# A nanobody against a Dehalococcoidia DUF5666 protein

Target, a DUF5666 domain-containing protein from a Dehalococcoidia bacterium: MSIVAVALIFGSYCGGDSGETGVSEGVFEGLITSVEVRTLLDLESIEVTDDAGTSLVFHAGGQRFVEFTPSHVREHMLQGLGVIVTYRKLDDGTLYIVTIRDRPR

Starting nanobody: QVQLQESGGGLVQPGGSLRLSCAASGSISEEAEEGWYRQAPGKQREQVATIQEDMPMSYADSVKGRFTISRDNAKNTVYLQMNSLKPEDTAVYYCNADDDRREEKWRISWGQGTQVTVSS

Backbone model:
Amino acid sequence: MSIVAVALIFGSYCGGDSGETGVSEGVFEGLITSVEVRTLLDLESIEVTDDAGTSLVFHAGGQRFVEFTPSHVREHMLQGLGVIVTYRKLDDGTLYIVTIRDRPR
Amino acid sequence: QVQLQESGGGLVQPGGSLRLSCAASGSISEEAEEGWYRQAPGKQREQVATIQEDMPMSYADSVKGRFTISRDNAKNTVYLQMNSLKPEDTAVYYCNADDDRREEKWRISWGQGTQVTVSS
């Protein structure tokens, strides 16, 4: 006699913290295809294009990225080196950089 | 948006010749620097040759006298004539367009690459 157990997964939506909606995080990887700089040391924004040809623009938001200065970003662009961007998406659709790191080959 | 497509790669014996083409779809500024780069497995992408209006053409030392870059503006196409090919020239060849019209804004477009294999 075989007994088939059916497990019902009952999800609860009552988490007690209803105020955490409206900001999402994501990861996007590709080549840096366009850069706007704010100063010699500060990025304004970068455009990253993935292998499928999808492009997104990520804003620095006044941050300074020590390992990804404008000159370092230009070297990445010229060498065809990919990056991985972790970002926040605001309610208006604006994408802000949280981190930039090298894409493994 | 500008898309670049390389063609003309293949297998060739040492001493042979190939001509690579980089056709652009879309508008590239006439001031843009265009070029050919190559990447062998496990190595960084290196500049091979560049061309830019009103500037001397630039070549890597390893290809001077053997490779010639040129541009046909009517066809929106950049060429790399590769003569006296050596096994060391084996790589994926990429074209790019570096459209840095202002110091504050840089745009670089890359092609998908074409394989060149030089083998005896």

The site on the target comprised strand residues L31–V37 and E47, helical residues P70, R74 and M77–Q79, and loop residues G80, L81 and R103–R105. In the starting model, the nanobody approached it mainly through CDR3. Numbering is sequential along each chain, without an antibody scheme.

None of these binders was made or assayed, so every structure and outcome is a prediction. Each trial was compared with the baseline, the best design up to that point.

## Trial 1: M57A+W106L

M57A+W106L underperformed in silico. Binder M57, in CDR2, had no stable contact with the target. W106, in CDR3, had hydrogen-bonded to the target's S34 and V35 and lain against V35, V37, P70, R74 and M77. The variant could not be placed reliably, with the tryptophan's loss the likelier cause.

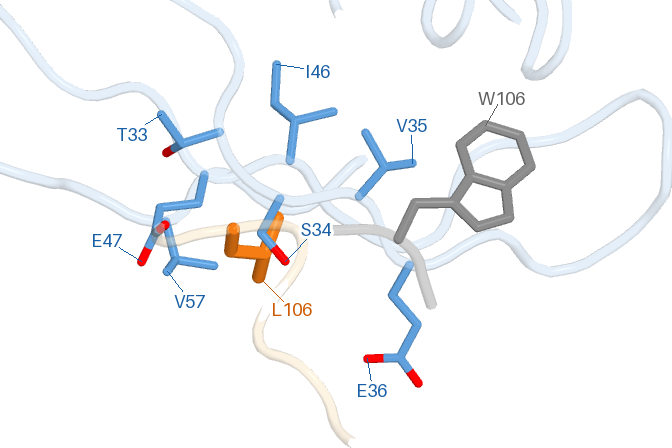
W106L overlaid on the baseline pose near target S34, V35 and E36, with the old side chain gray, the new one orange and target residues blue. Throughout, dashed lines are the polar contacts of just the one model drawn; the text follows the consensus of the predictions, so the two can differ.

## Trial 2: W106L

W106L on its own underperformed the baseline in silico. This substitution was therefore enough to leave the binding mode uncertain. Leucine is hydrophobic, but probably too small to span strand and helix as the indole did.

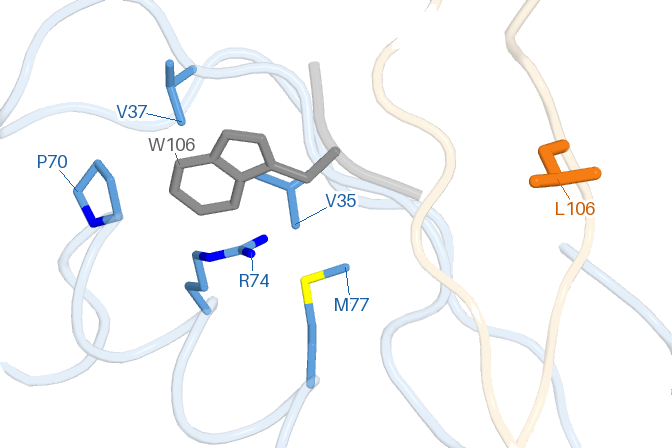
W106L overlaid on the baseline pose among target V35, V37, P70, R74 and M77.

## Trial 3: R107Q+I108L

In silico, R107Q+I108L underperformed. Within the binder's CDR3, R107 had formed a salt bridge with target E47, while I108 paired its backbone with T33 and rested on M77 and L78. No dependable pose emerged, and either the lost charge or the altered branching could have been responsible.

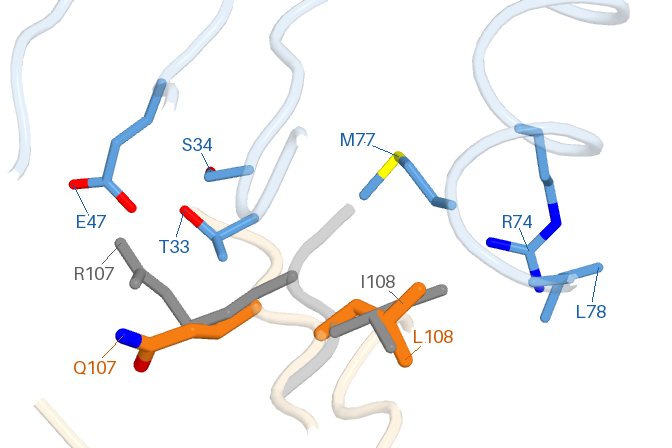
R107Q+I108L overlaid on the baseline pose near target T33, E47, M77 and L78.

## Trial 4: E104N+W106E

The pair E104N+W106E underperformed in silico. Binder E104, in CDR3, had bonded to target V37 through its backbone, which asparagine could in principle also do. Putting a carboxylate in the tryptophan's largely nonpolar seat seems the more likely reason that the complex was poorly defined.

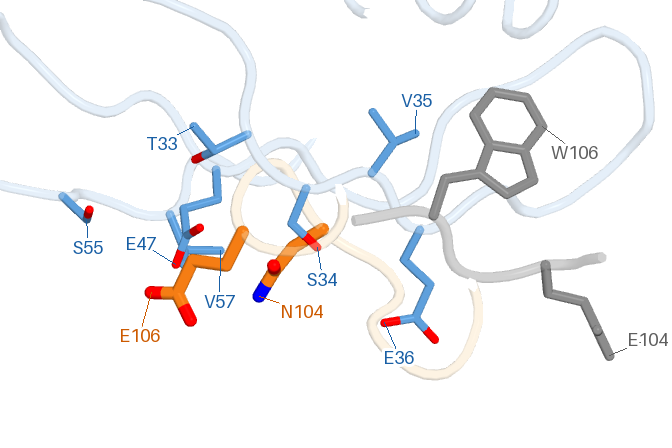
E104N+W106E overlaid on the baseline pose beside target S34, V35 and E36.

## Trial 5: I108V

I108V performed on a par with the baseline in silico and was not kept. Valine retained the backbone bond to target T33 and the contact with M77, but no longer reached L78. Binder D100 and E104 gained contacts with target R74 and V37, respectively, perhaps offsetting that loss.

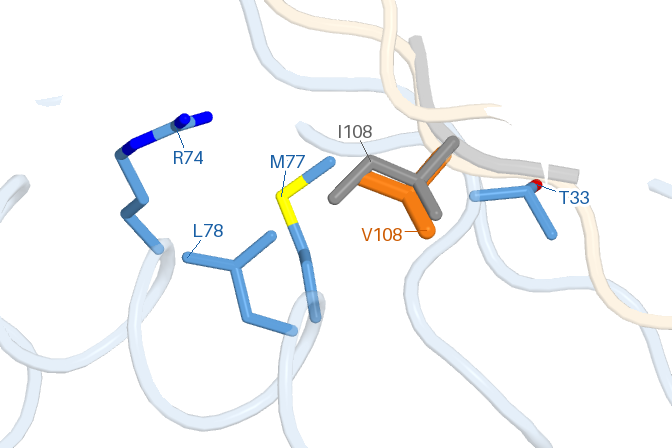
I108V with target T33, R74, M77 and L78.

## Trial 6: I108T

With I108T, the design underperformed in silico and had no well-defined pose. Threonine has nearly the shape of the tolerated valine, but a hydroxyl replaces one methyl. The comparison suggests that the surface around target M77 favors a nonpolar partner.

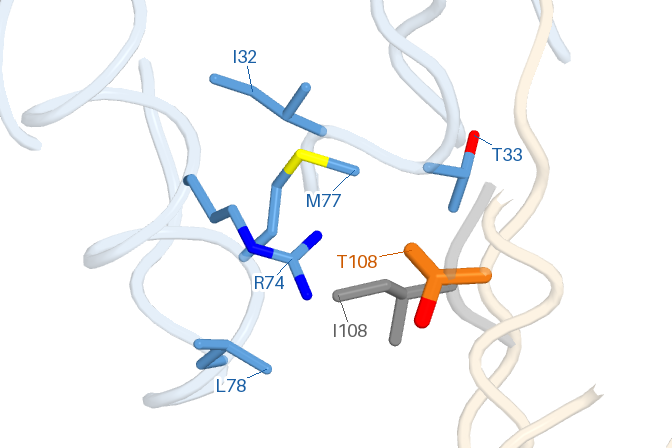
I108T overlaid on the baseline pose near target T33, M77 and L78.

## Trial 7: E104S+R107L

E104S+R107L underperformed the baseline in silico. Serine could still offer a backbone bond to target V37, whereas leucine could not replace the arginine's salt bridge to target E47. That points toward R107L, though the pose was too uncertain to confirm it and neither substitution was tried alone.

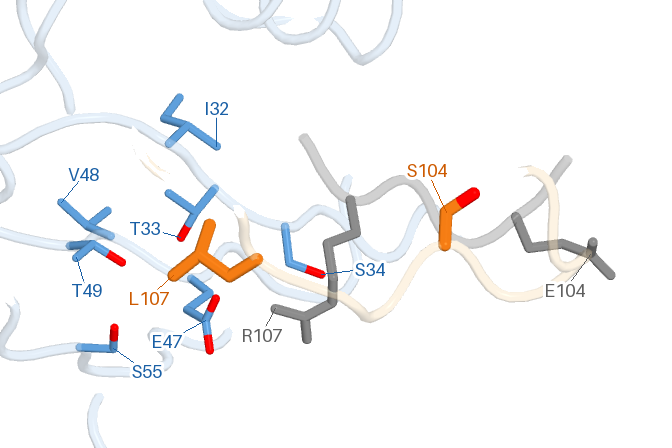
E104S+R107L overlaid on the baseline pose near target T33, S34 and E47.

## Trial 8: W106Y+I108L

The combination W106Y+I108L underperformed in silico, giving no reliable placement. Both substitutions were conservative, but they altered two side chains that shared target M77. A smaller ring and a shifted branch point may have spoiled the fit, and their effects could not be separated.

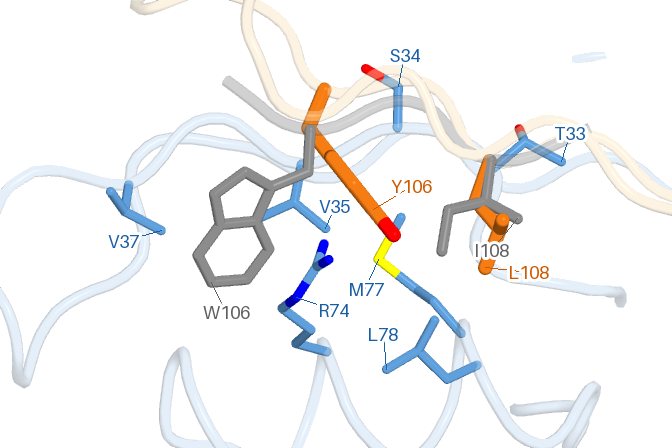
W106Y+I108L overlaid on the baseline pose near target V35, V37, R74, M77 and L78.

## Trial 9: W106D

In silico, W106D underperformed the baseline. Target R74 was a potential partner for aspartate, yet no convincing complex formed. A short, charged side chain presumably could not cover the valines, proline and methionine that had met the indole.

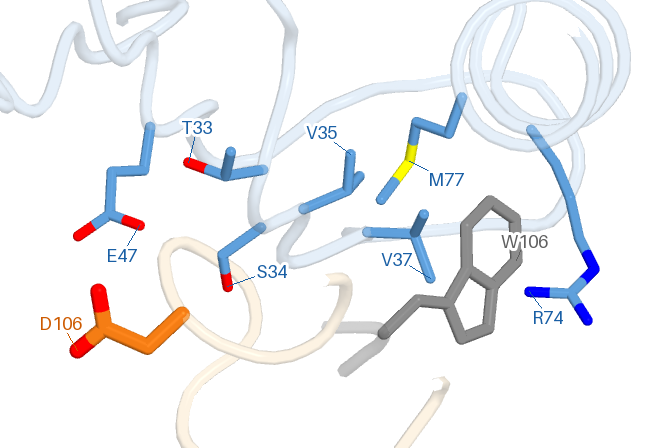
W106D overlaid on the baseline pose near target V35, V37, R74 and M77.

## Trial 10: D98L

D98L outperformed the starting design in silico and became the baseline. This CDR3 position traded a salt bridge with target R74 for packing against R74, M77 and L78. Binder I108 also settled against target T33, while framework W110 lost its hydrogen bond to the M77 backbone. Covering the helix's nonpolar face, including the arginine's aliphatic stem, was apparently worth more than the original ion pair.

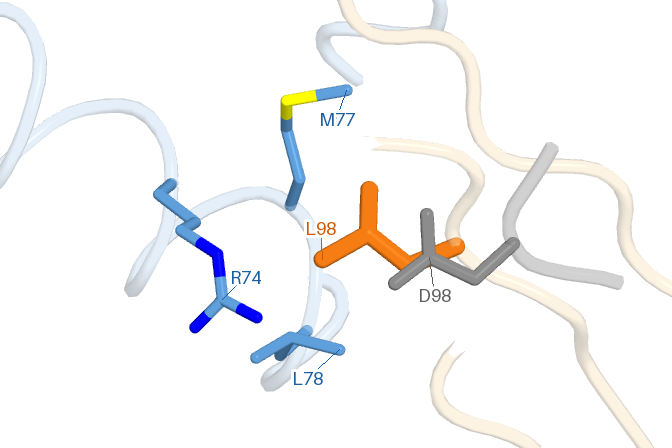
D98L with target R74, M77 and L78.

## Trial 11: E33I+E104T

E33I+E104T outperformed the baseline in silico and was carried forward. Binder E33, in CDR1, had been forming a salt bridge with target R74 and touching L78; isoleucine made no lasting contact. T104 kept the backbone bond to target V37, and threonine's preference for extended conformations may have helped. Elsewhere, binder N96 gained a hydrogen bond to the target's L78 backbone, and W110 came against Q79. Neither substitution could be credited separately.

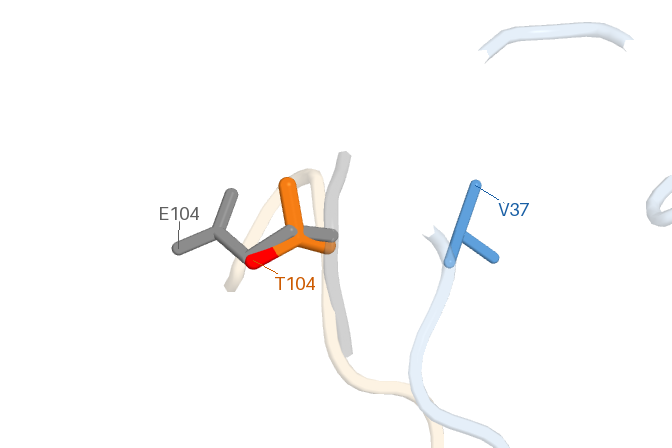
E104T with target V37.

## Trial 12: E30N+E34S

The CDR1 pair E30N+E34S outperformed the baseline in silico and replaced it. Binder position 30 made no persistent contact before or after, and position 34 went from resting on target L78 to merely grazing it. These contacts did not explain the gain, although removing two charges from an acidic loop may have contributed.

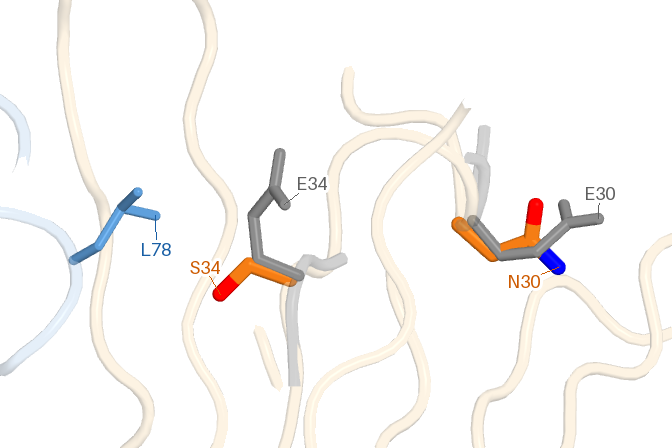
E30N+E34S with target L78.

## Trial 13: R107G

R107G underperformed in silico. The salt bridge to target E47 disappeared, and glycine only brushed T33, S34 and M77. As a single substitution, it supported a role for the arginine, although glycine may also have loosened the strand-pairing stretch of CDR3.

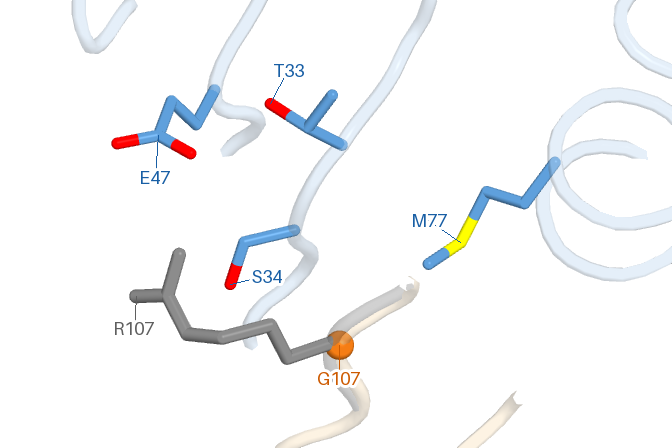
R107G with target T33, S34, E47 and M77.

## Trial 14: M55G+W106E

Against the baseline, M55G+W106E underperformed in silico. Binder position 55, in CDR2, had no stable contact in either form. E106 preserved the hydrogen bonds to target S34 and V35 and formed a salt bridge with R74, but gave up packing on V35, V37 and P70.

The binder also lost D100's salt bridge to R74, N96's bond to L78 and Y37's contact with Q79. New contacts from binder K105 and R107 to the target strand apparently did not compensate.

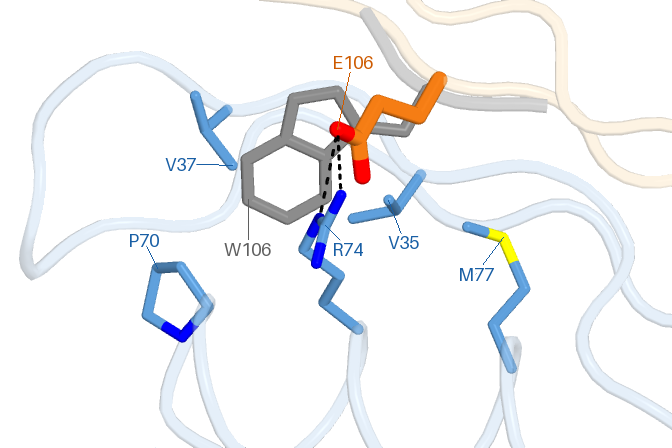
W106E with target V35, V37, P70, R74 and M77.

## Trial 15: E103A

E103A matched the baseline in silico and was not adopted. This CDR3 glutamate had no consistent partner, and alanine scarcely reached target V37. Removing an acidic residue was thus not automatically helpful.

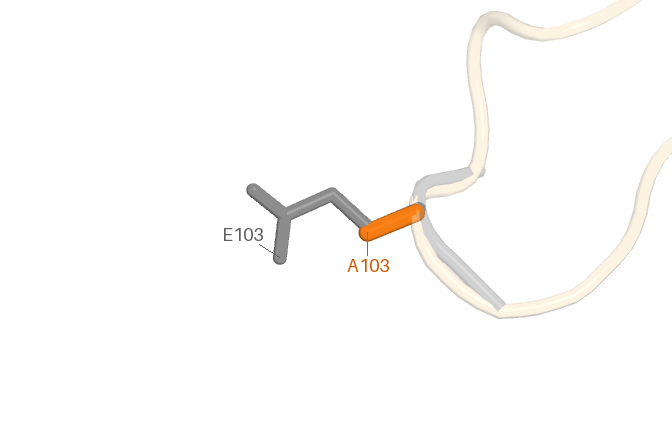
E103A, with no target residue close enough to be drawn.

## Trial 16: L98Y+W106Q

L98Y+W106Q underperformed the baseline in silico. Binder Y98 kept the contact with target L78 but lost R74. Q106 held its bonds to the strand, touched V35 and R74 and hydrogen-bonded to R74, yet left V37 and P70 uncovered.

Binder K105 and R107 gained strand contacts, while Q47, N96 and D100 lost their polar links to target Q79, L78 and R74, respectively. Poorer packing at either substituted position could have explained the result.

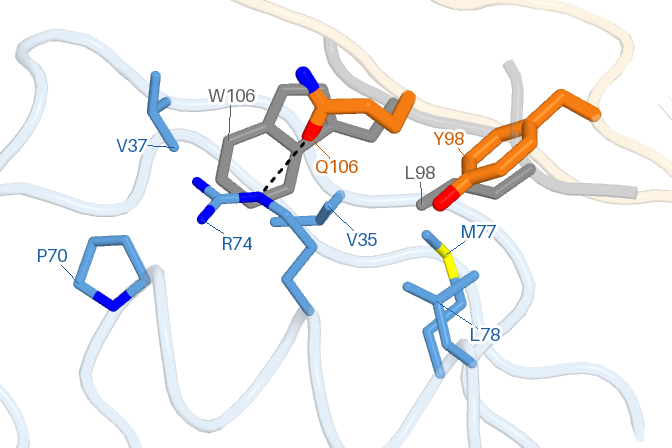
L98Y+W106Q with target V35, V37, P70, R74, M77 and L78.

## The final design

The best design came from trial 12 and carried E30N+E33I+E34S+D98L+E104T. It far outperformed the start in silico, with moderate confidence in its predicted interface.

Final sequence: QVQLQESGGGLVQPGGSLRLSCAASGSISNEAISGWYRQAPGKQREQVATIQEDMPMSYADSVKGRFTISRDNAKNTVYLQMNSLKPEDTAVYYCNALDDRRETKWRISWGQGTQVTVSS

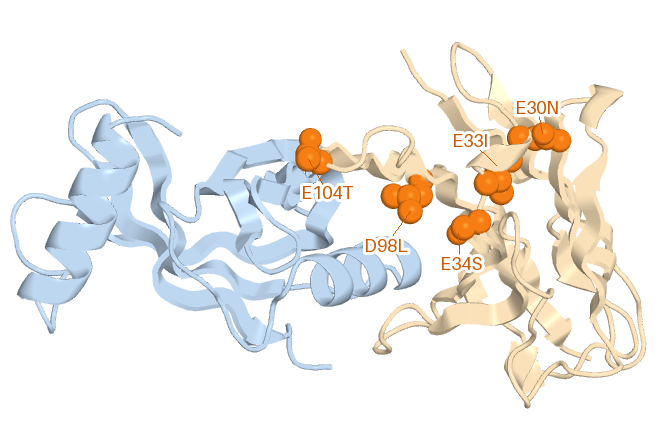
The final complex, with the target pale blue, the binder pale orange and side chains that differ from the start shown as orange spheres.

## What this target wants from a binder

The predictions favored a CDR3 that paired with the target strand while covering the neighboring helix. Binder positions 104, 106 and 108 made backbone bonds to target V37, V35 and T33, respectively. The preferred side chains were tryptophan at 106 to span strand and helix, arginine at 107 for target E47, and nonpolar isoleucine at 108, where valine was tolerated in the starting design. Leucine at 98 suited target R74 and L78 better than aspartate did.

Around this core, binder D100 paired with target R74, and N96 bonded to the L78 backbone. Framework Y37, Q47 and W110 engaged the target's L78–G80 stretch, and Q44 reached its R103 and R105. These supporting positions were never varied. A less acidic CDR1 and threonine at 104 were favored, but only as parts of paired substitutions.

The predictions argued against shrinking W106, removing R107 or making position 108 polar. Above all, they disfavored giving up nonpolar packing for a polar contact with target R74.